The target was a bacterial cytochrome c domain-containing protein.

Target sequence: MLRQIFKHISKLFSLLVLTSLLACTNQSEPALQQSVTAPNKPVNYQRWYTTQQVEQGQALYTQYCQACHLANAKGTQSWKKRLEDGSFPPPPLNGTAHAWHHSLEVLMRVIHQGGIPMGGRMPAFGETLSDDEKRAVIAYFQSFWPDEIYQKWAQMNAR

Starting minibinder sequence: SPKEWIYELFYEFMENHPEEFKEYVKEKVEDENPDEELTDEEMDEYIDGLSEEEKFEYFLSLLQI

Co-folded model of the target and the binder:
Amino acid sequence: MLRQIFKHISKLFSLLVLTSLLACTNQSEPALQQSVTAPNKPVNYQRWYTTQQVEQGQALYTQYCQACHLANAKGTQSWKKRLEDGSFPPPPLNGTAHAWHHSLEVLMRVIHQGGIPMGGRMPAFGETLSDDEKRAVIAYFQSFWPDEIYQKWAQMNAR
Amino acid sequence: SPKEWIYELFYEFMENHPEEFKEYVKEKVEDENPDEELTDEEMDEYIDGLSEEEKFEYFLSLLQI
């Protein structure tokens, strides 16, 4: 269906080749800086967590997560590449990788169950951290998320 | 069982967050084909053509645990 439509469009464009000419807009656009003013306009979703949860989460992150996910939740530098055993190294949790694609419920379940059963290397923390402590860890690493990333996450999470 | 939990998570994600899945798959496809920018309709057709196993592999790579 779509391929047939493209064929017809291609035939129509053949007739116009003769007139094309000279309007190469060749601008070396000055590398303009448009200093993009940037903050996105104020967003509809406030951060769900409190400052107290972030502080508690920092302590828990330091104790249980930082050895693998590193300081400031920056993760392993080569996090996109599987290790030789087929597992992923610990990814960033600071909003630059895929953590923001997952709802709060999913993030909680990942911390609870870990990835060992699927051949990953993340241990289960369900016997170690309470639900409130898991939320606090999530609050801490979400505190690094730029507002644009947090807003995309919050919109998806609310659905 | 722990493997069953991951499949439950996959099915919940696909049902509740299909646009997030589409955005992720689009990113991976465009990384492999940098000169193409796929429309939403082309992405929908591509995803509809994937087997369940192929979708699950995308989900595992998105989850990274």

All structures and binding outcomes here were predicted by a model rather than measured.

## Candidate 1: W5L

W5L was predicted to destabilize the complex. In the starting design, W5 on the binder's first helix lay against target R109 and Q113. With leucine, the binder could not be placed reliably, suggesting that those long side chains needed the broad indole to rest on.

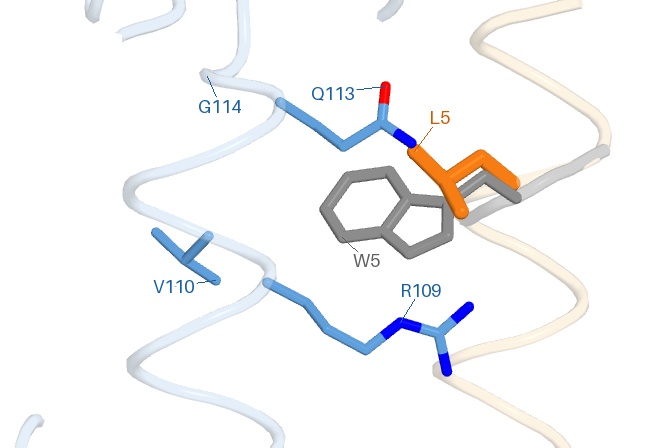
W5L laid onto the earlier pose, with the old side chain gray, the new one orange, and target R109, V110, Q113 and G114 blue. Each close-up shows one of several predicted models, with close polar atoms joined by dashes; some don't hold up in repeat predictions, and the text doesn't count them.

## Candidate 2: E27T/F56V

After E27T/F56V, predicted affinity was lower than for the starting design. E27 in binder helix 2 had only grazed target H98, while F56 in helix 4 had leaned on target M118. Losing an aromatic partner for methionine could have mattered, but the binding mode was uncertain and neither replacement was tested alone.

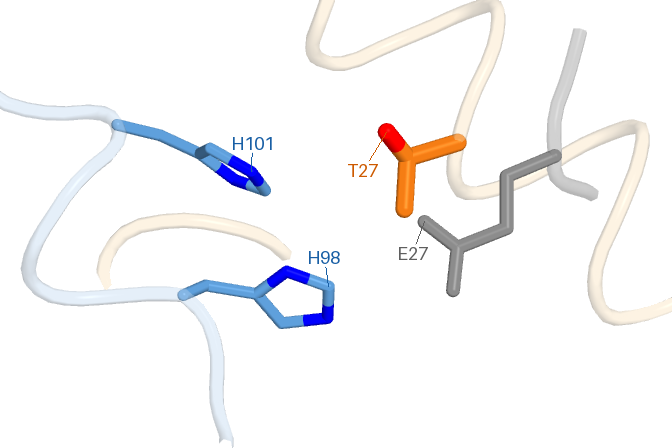
E27T beside target H98 and H101.

## Candidate 3: Y11K/Q64T

The sequence containing Y11K/Q64T was modelled to bind about as tightly as the start, which remained the best design so far. Neither residue at position 11 in helix 1 engaged the target steadily. In the binder's tail, Q64 had touched target W79, F88 and H98; the shorter threonine kept only F88. Binder I65 gained a contact with target M122, perhaps compensating.

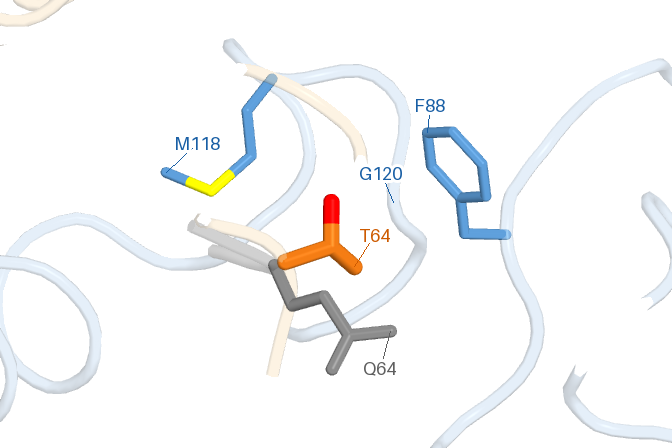
Q64T near target F88, M118 and G120, with the old binder laid onto the new pose.

## Candidate 4: W5S/H17I

The W5S/H17I variant was expected to bind less tightly than the start. It removed both the indole against target R109 and Q113 and the binder's loop histidine against target M156, and no dependable arrangement emerged. This fitted a need for W5, although H17I might have contributed.

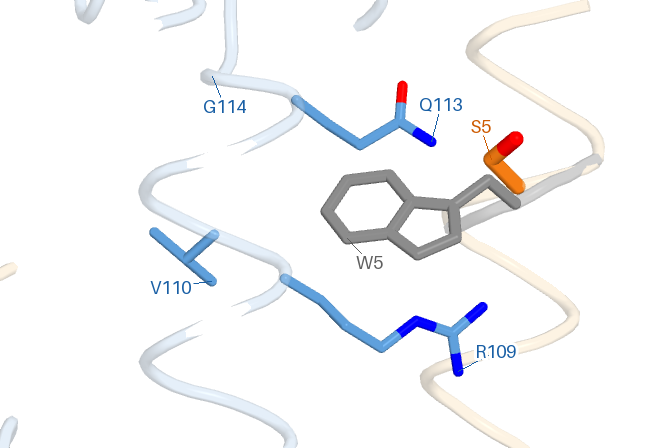
W5S laid onto the earlier pose, near target R109 and Q113.

## Candidate 5: W5L/E20S

W5L/E20S destabilized the modelled complex, leaving its geometry uncertain. Besides the tryptophan, it removed a helix 2 glutamate that had touched target M156 and formed a salt bridge with target R159. Since W5L had been unfavorable alone, this said little about E20S, except that it offered no rescue.

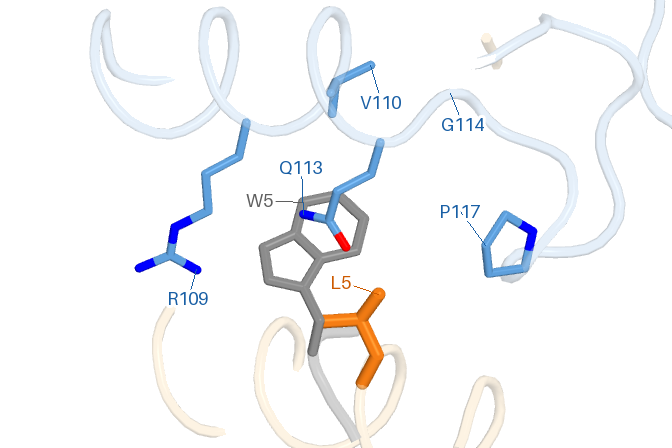
W5L beside target R109, Q113 and P117.

## Candidate 6: D31Y/S61G

After D31Y/S61G, predicted affinity was much higher, and this became the best design so far. D31 in helix 2 had lacked a steady partner, whereas tyrosine reached target K80, whose long hydrocarbon stem suits an aromatic ring. In helix 4, serine had rested against target F88, which glycine only brushed. Binder E27 also gained a hydrogen bond to target H98. New packing, relief of crowding or both could have explained the gain, and both replacements were carried forward.

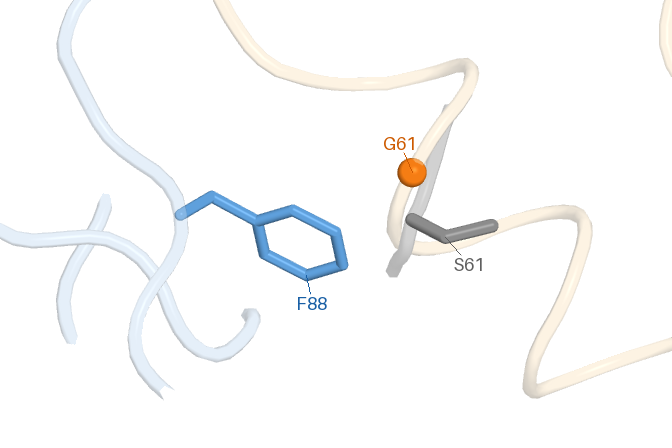
S61G beside target F88.

## Candidate 7: H17W/L60W

With H17W/L60W added, the sequence was predicted to bind far more loosely. The binder's loop residue H17 had met target M156, and L60 in helix 4 had met target M118. Tryptophan often pairs well with methionine, but no convincing complex formed, perhaps because one or both rings were too bulky.

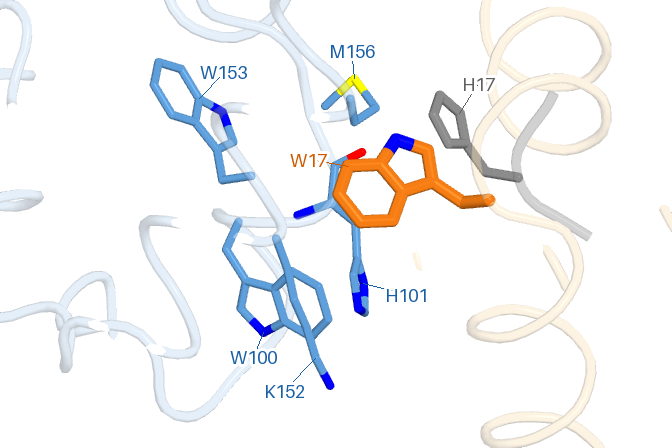
H17W among target W100, H101, W153 and M156.

## Candidate 8: Y58R/L60I

The Y58R/L60I variant was expected to bind much less tightly than the best design so far. Position 58 in helix 4 had no steady target partner either way, and I60 kept target M118 while adding F88. However, binder E27 lost its hydrogen bond to target H98, and binder Y46 left target I5. The β-branched isoleucine or the missing tyrosine may have disturbed how the helices sat together.

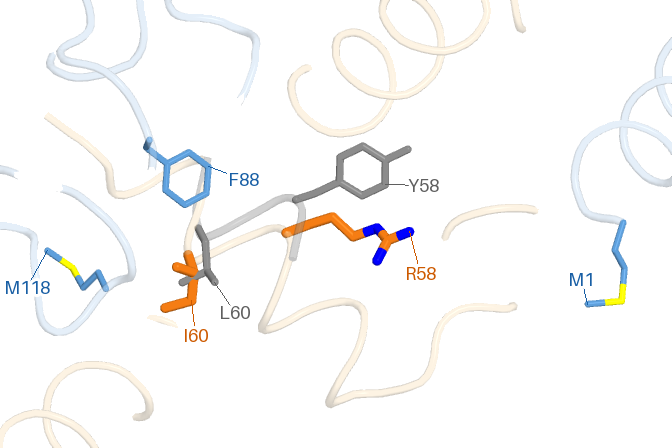
Y58R/L60I with target M1, F88 and M118.

## Candidate 9: E45L

E45L left the predicted stability of the complex essentially unchanged and was not kept. The helix 3 glutamate had touched target L12, whereas leucine found no lasting partner despite being hydrophobic. That contact apparently contributed little.

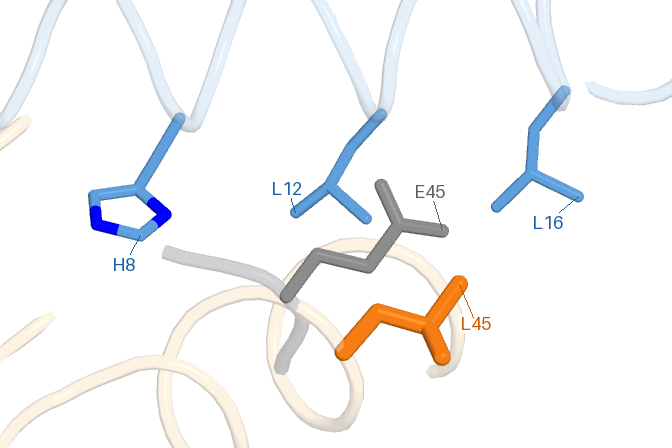
E45L near target H8, L12 and L16.

## Candidate 10: E27D/L62R

After E27D/L62R, computed affinity was far lower, and the binder's position was unresolved. E27D shortened the side chain bonded to target H98. L62 in helix 4 had nestled against target H98 and H101, its backbone hydrogen-bonded to target H102. A long, positive arginine plausibly suited that histidine cluster poorly, though its effect could not be separated from E27D.

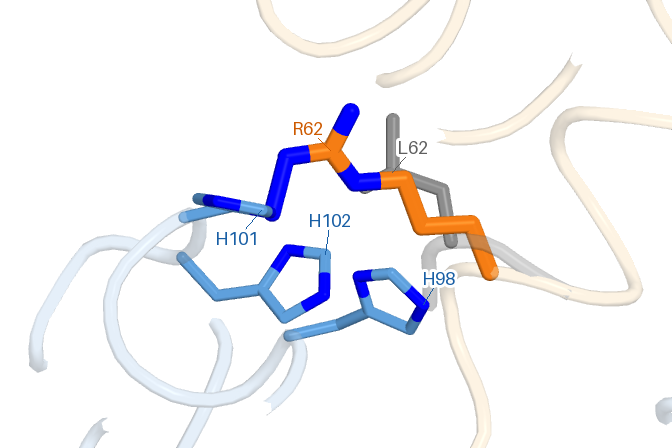
L62R among target H98, H101 and H102.

## Candidate 11: L60Y/G61Q

The sequence containing L60Y/G61Q bound far more loosely in the prediction, with no well-defined orientation. Both replacements enlarged helix 4 residues, where L60 had met target M118 and G61 had skimmed target F88. That face of the helix probably had little room for added polar bulk.

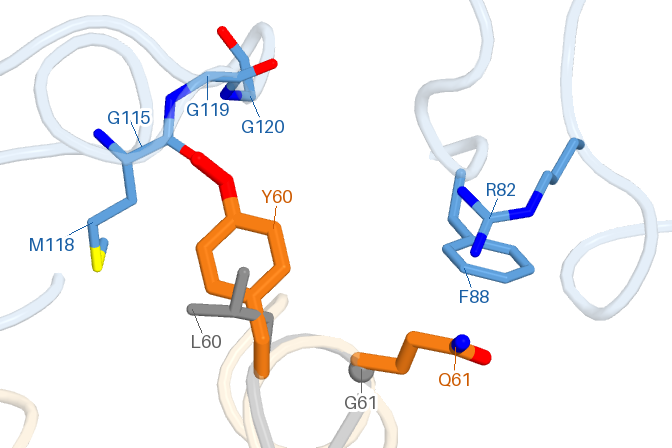
L60Y/G61Q near target R82, F88 and M118.

## Candidate 12: Y24N/L60F

The Y24N/L60F variant was expected to bind much more weakly than the best design so far, and could not be positioned with confidence. Y24N removed the helix 2 ring lying against target H98, while L60F put a rigid ring where leucine had fitted against target M118. Lost packing and crowding were both possible causes.

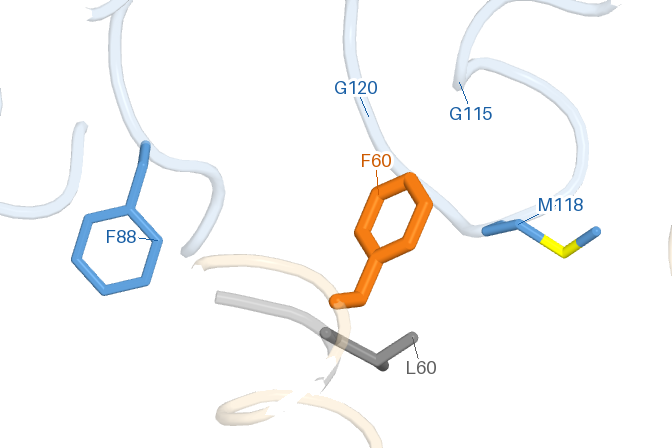
L60F beside target F88, G115 and M118.

## Candidate 13: E45D/L60W

E45D/L60W was predicted to destabilize the complex. D45 lost target L12, while W60 kept target M118 and reached G115. The binder shifted, bringing its K3 and F56 onto target M118 and its E20 into a salt bridge with target R159. In exchange, binder I6, E27 and Y46 lost their interactions with target P117, H98 and I5, respectively. The indole may have been accommodated at the expense of the wider fit.

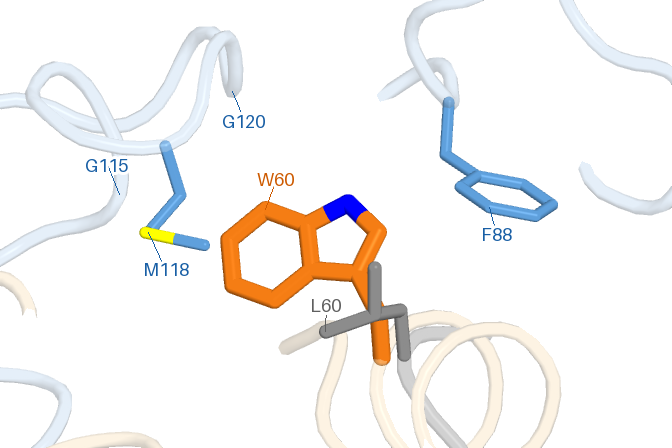
L60W beside target F88, G115 and M118.

## Candidate 14: E27Q/Y31M

After E27Q/Y31M, predicted affinity fell sharply. M31 still lay against target K80, but Q27 lost the glutamate's hydrogen bond to target H98. Helix 2 may have needed the negative charge, the flat ring against lysine, or both.

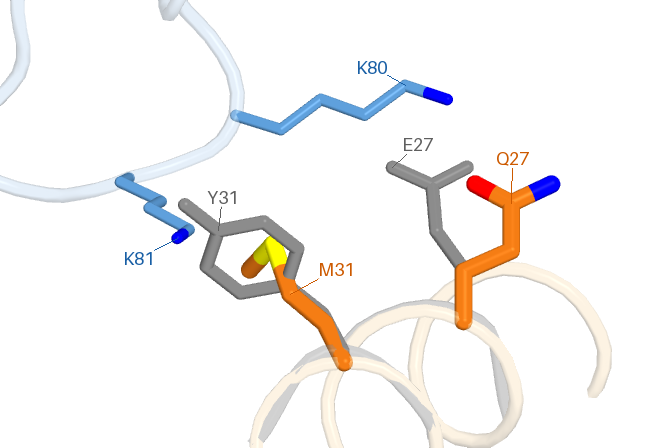
E27Q/Y31M near target K80 and K81, with the old binder laid onto the new pose.

## Candidate 15: I6Y/Y46F

The sequence containing I6Y/Y46F was modelled to bind more loosely. In helix 1, Y6 preserved isoleucine's contacts with target P117 and M118 and added a hydrogen bond to the backbone of target G114. In helix 3, F46 lost tyrosine's contact with target I5. The new bond apparently could not offset that loss, or the cost of fitting a larger residue at position 6.

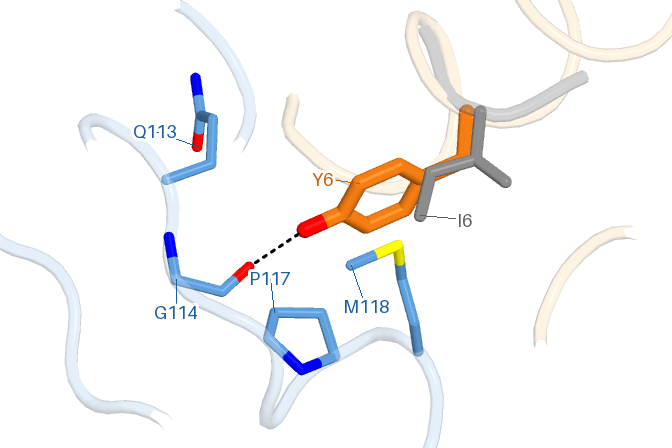
I6Y beside target G114, P117 and M118.

## Candidate 16: E57R/L63F

The E57R/L63F variant was expected to bind far less tightly than the best design so far, and yielded no trustworthy placement. In helix 4, E57 had been just within reach of target R82, so arginine risked charge repulsion. L63 had sat against target V110 and M118, a hydrophobic spot that phenylalanine might have overfilled.

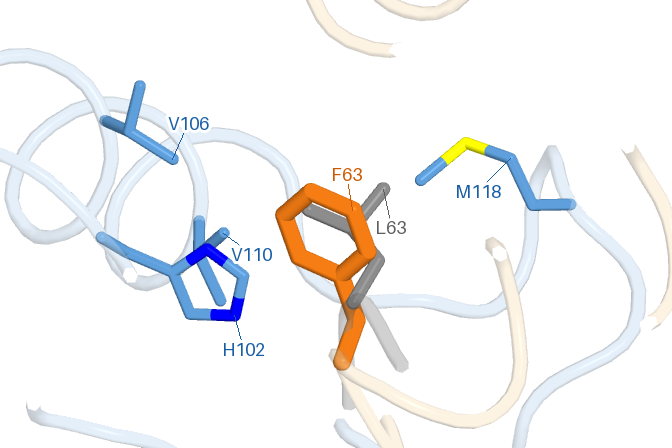
L63F among target H102, V106, V110 and M118.

## Candidate 17: Y24H/L60V

Y24H/L60V strongly destabilized the predicted complex. H24 still met target H98 and V60 still met target M118, but two hydrogen bonds disappeared: binder E27 to target H98, and binder K28 to the backbone of target K80. The smaller side chains may have reached their partners without holding helix 2 in the same position.

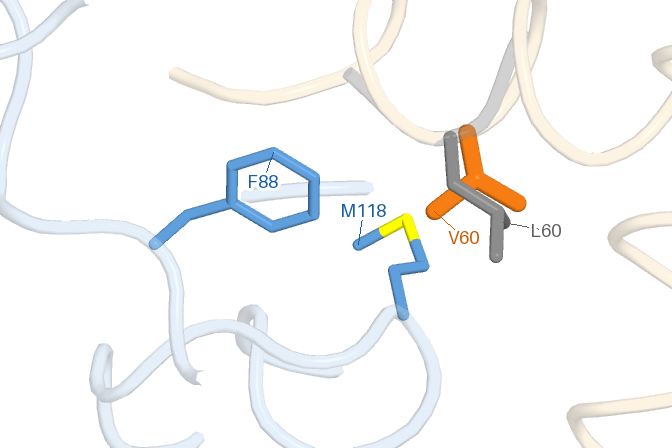
L60V beside target F88 and M118.

## Candidate 18: L62D

After L62D, predicted affinity was higher, making this the best design so far. Aspartate gave up leucine's packing against target H98 but kept the contact with H101 and the backbone bond to H102, and added hydrogen bonds to both H101 and H102. A short carboxylate can accept bonds from histidine rings, which probably explained the benefit of this single replacement.

The binder also shifted, settling its F13 against target H102 and its E20 against target W100 and H101. Binder P2 and Y46 lost target P117 and I5, respectively, and E27 lost its bond to target H98. That bond had vanished in several weaker candidates, but was evidently dispensable here.

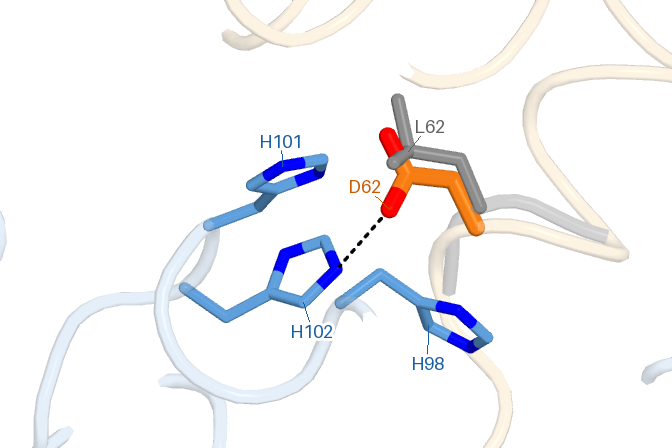
L62D among target H98, H101 and H102.

## Candidate 19: L9Y/Q64N

The sequence containing L9Y/Q64N was predicted to bind more tightly than the L62D design, and both replacements were kept. In helix 1, Y9 retained leucine's contact with target V106 while adding packing and a hydrogen bond to target H102, suiting a site that was partly hydrophobic and partly polar. In the tail, N64 kept target F88 and the backbone bond to target H98. It rested against target M118 and bonded to the target backbone at P89, where glutamine had bonded at M118.

The binder moved again: its P2, W5 and E36 gained target P117, V106 and F6, respectively, while its I65 left target L93 and I111. Neither replacement could be credited separately.

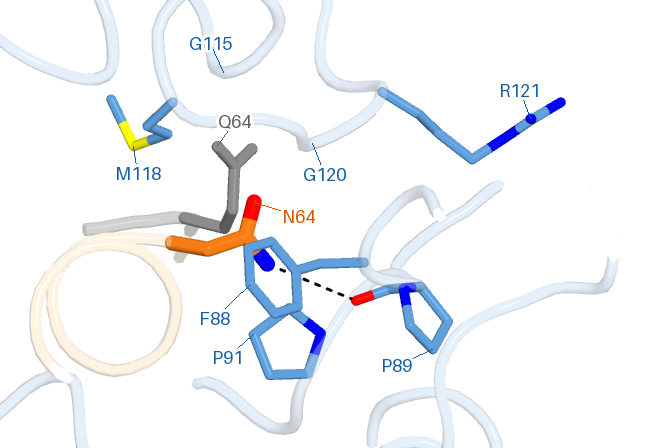
Q64N near target F88, P89 and M118.

## What the predictions favored

The best design overall carried L9Y/D31Y/S61G/L62D/Q64N. It was predicted to bind far better than the start, with a confidently modelled interface.

Final sequence: SPKEWIYEYFYEFMENHPEEFKEYVKEKVEYENPDEELTDEEMDEYIDGLSEEEKFEYFLGDLNI

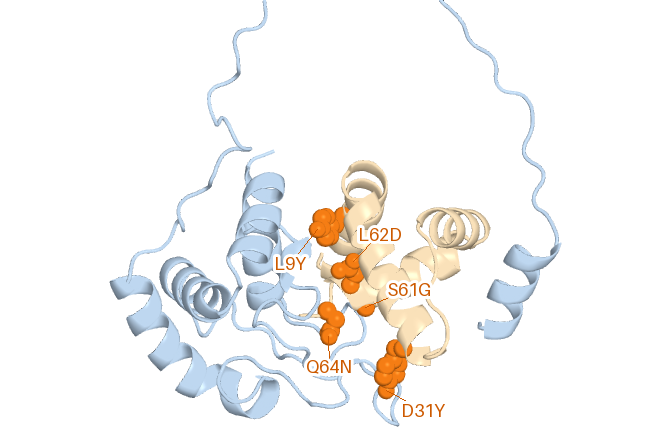
The final complex, with the target pale blue, the binder pale orange and side chains differing from the start as orange spheres.

The predictions favored hydrogen-bonding and aromatic partners for target H98, H101 and H102. The clearest evidence was for aspartate at binder position 62, joined there by the rings of Y9, F13 and Y24. Alongside, they favored hydrophobic cover for the target surface from V106 to M118: a broad tryptophan at binder position 5, isoleucine at 6, and leucines at 60 and 63. Near target K80, the best design had tyrosine at 31 and a salt-bridging glutamate at 27, and near target F88, glycine at 61 and asparagine at 64, although these positions were only tested in paired replacements.

The predictions argued against shrinking binder W5 and, less cleanly, against arginine at 57 or 62, extra bulk at 61 or 63, and replacing Y24. Every candidate that altered L60 fared worse, though each carried a second replacement. Added contacts alone did not ensure tighter predicted binding; they seemed to help only when the surrounding fit could accommodate them.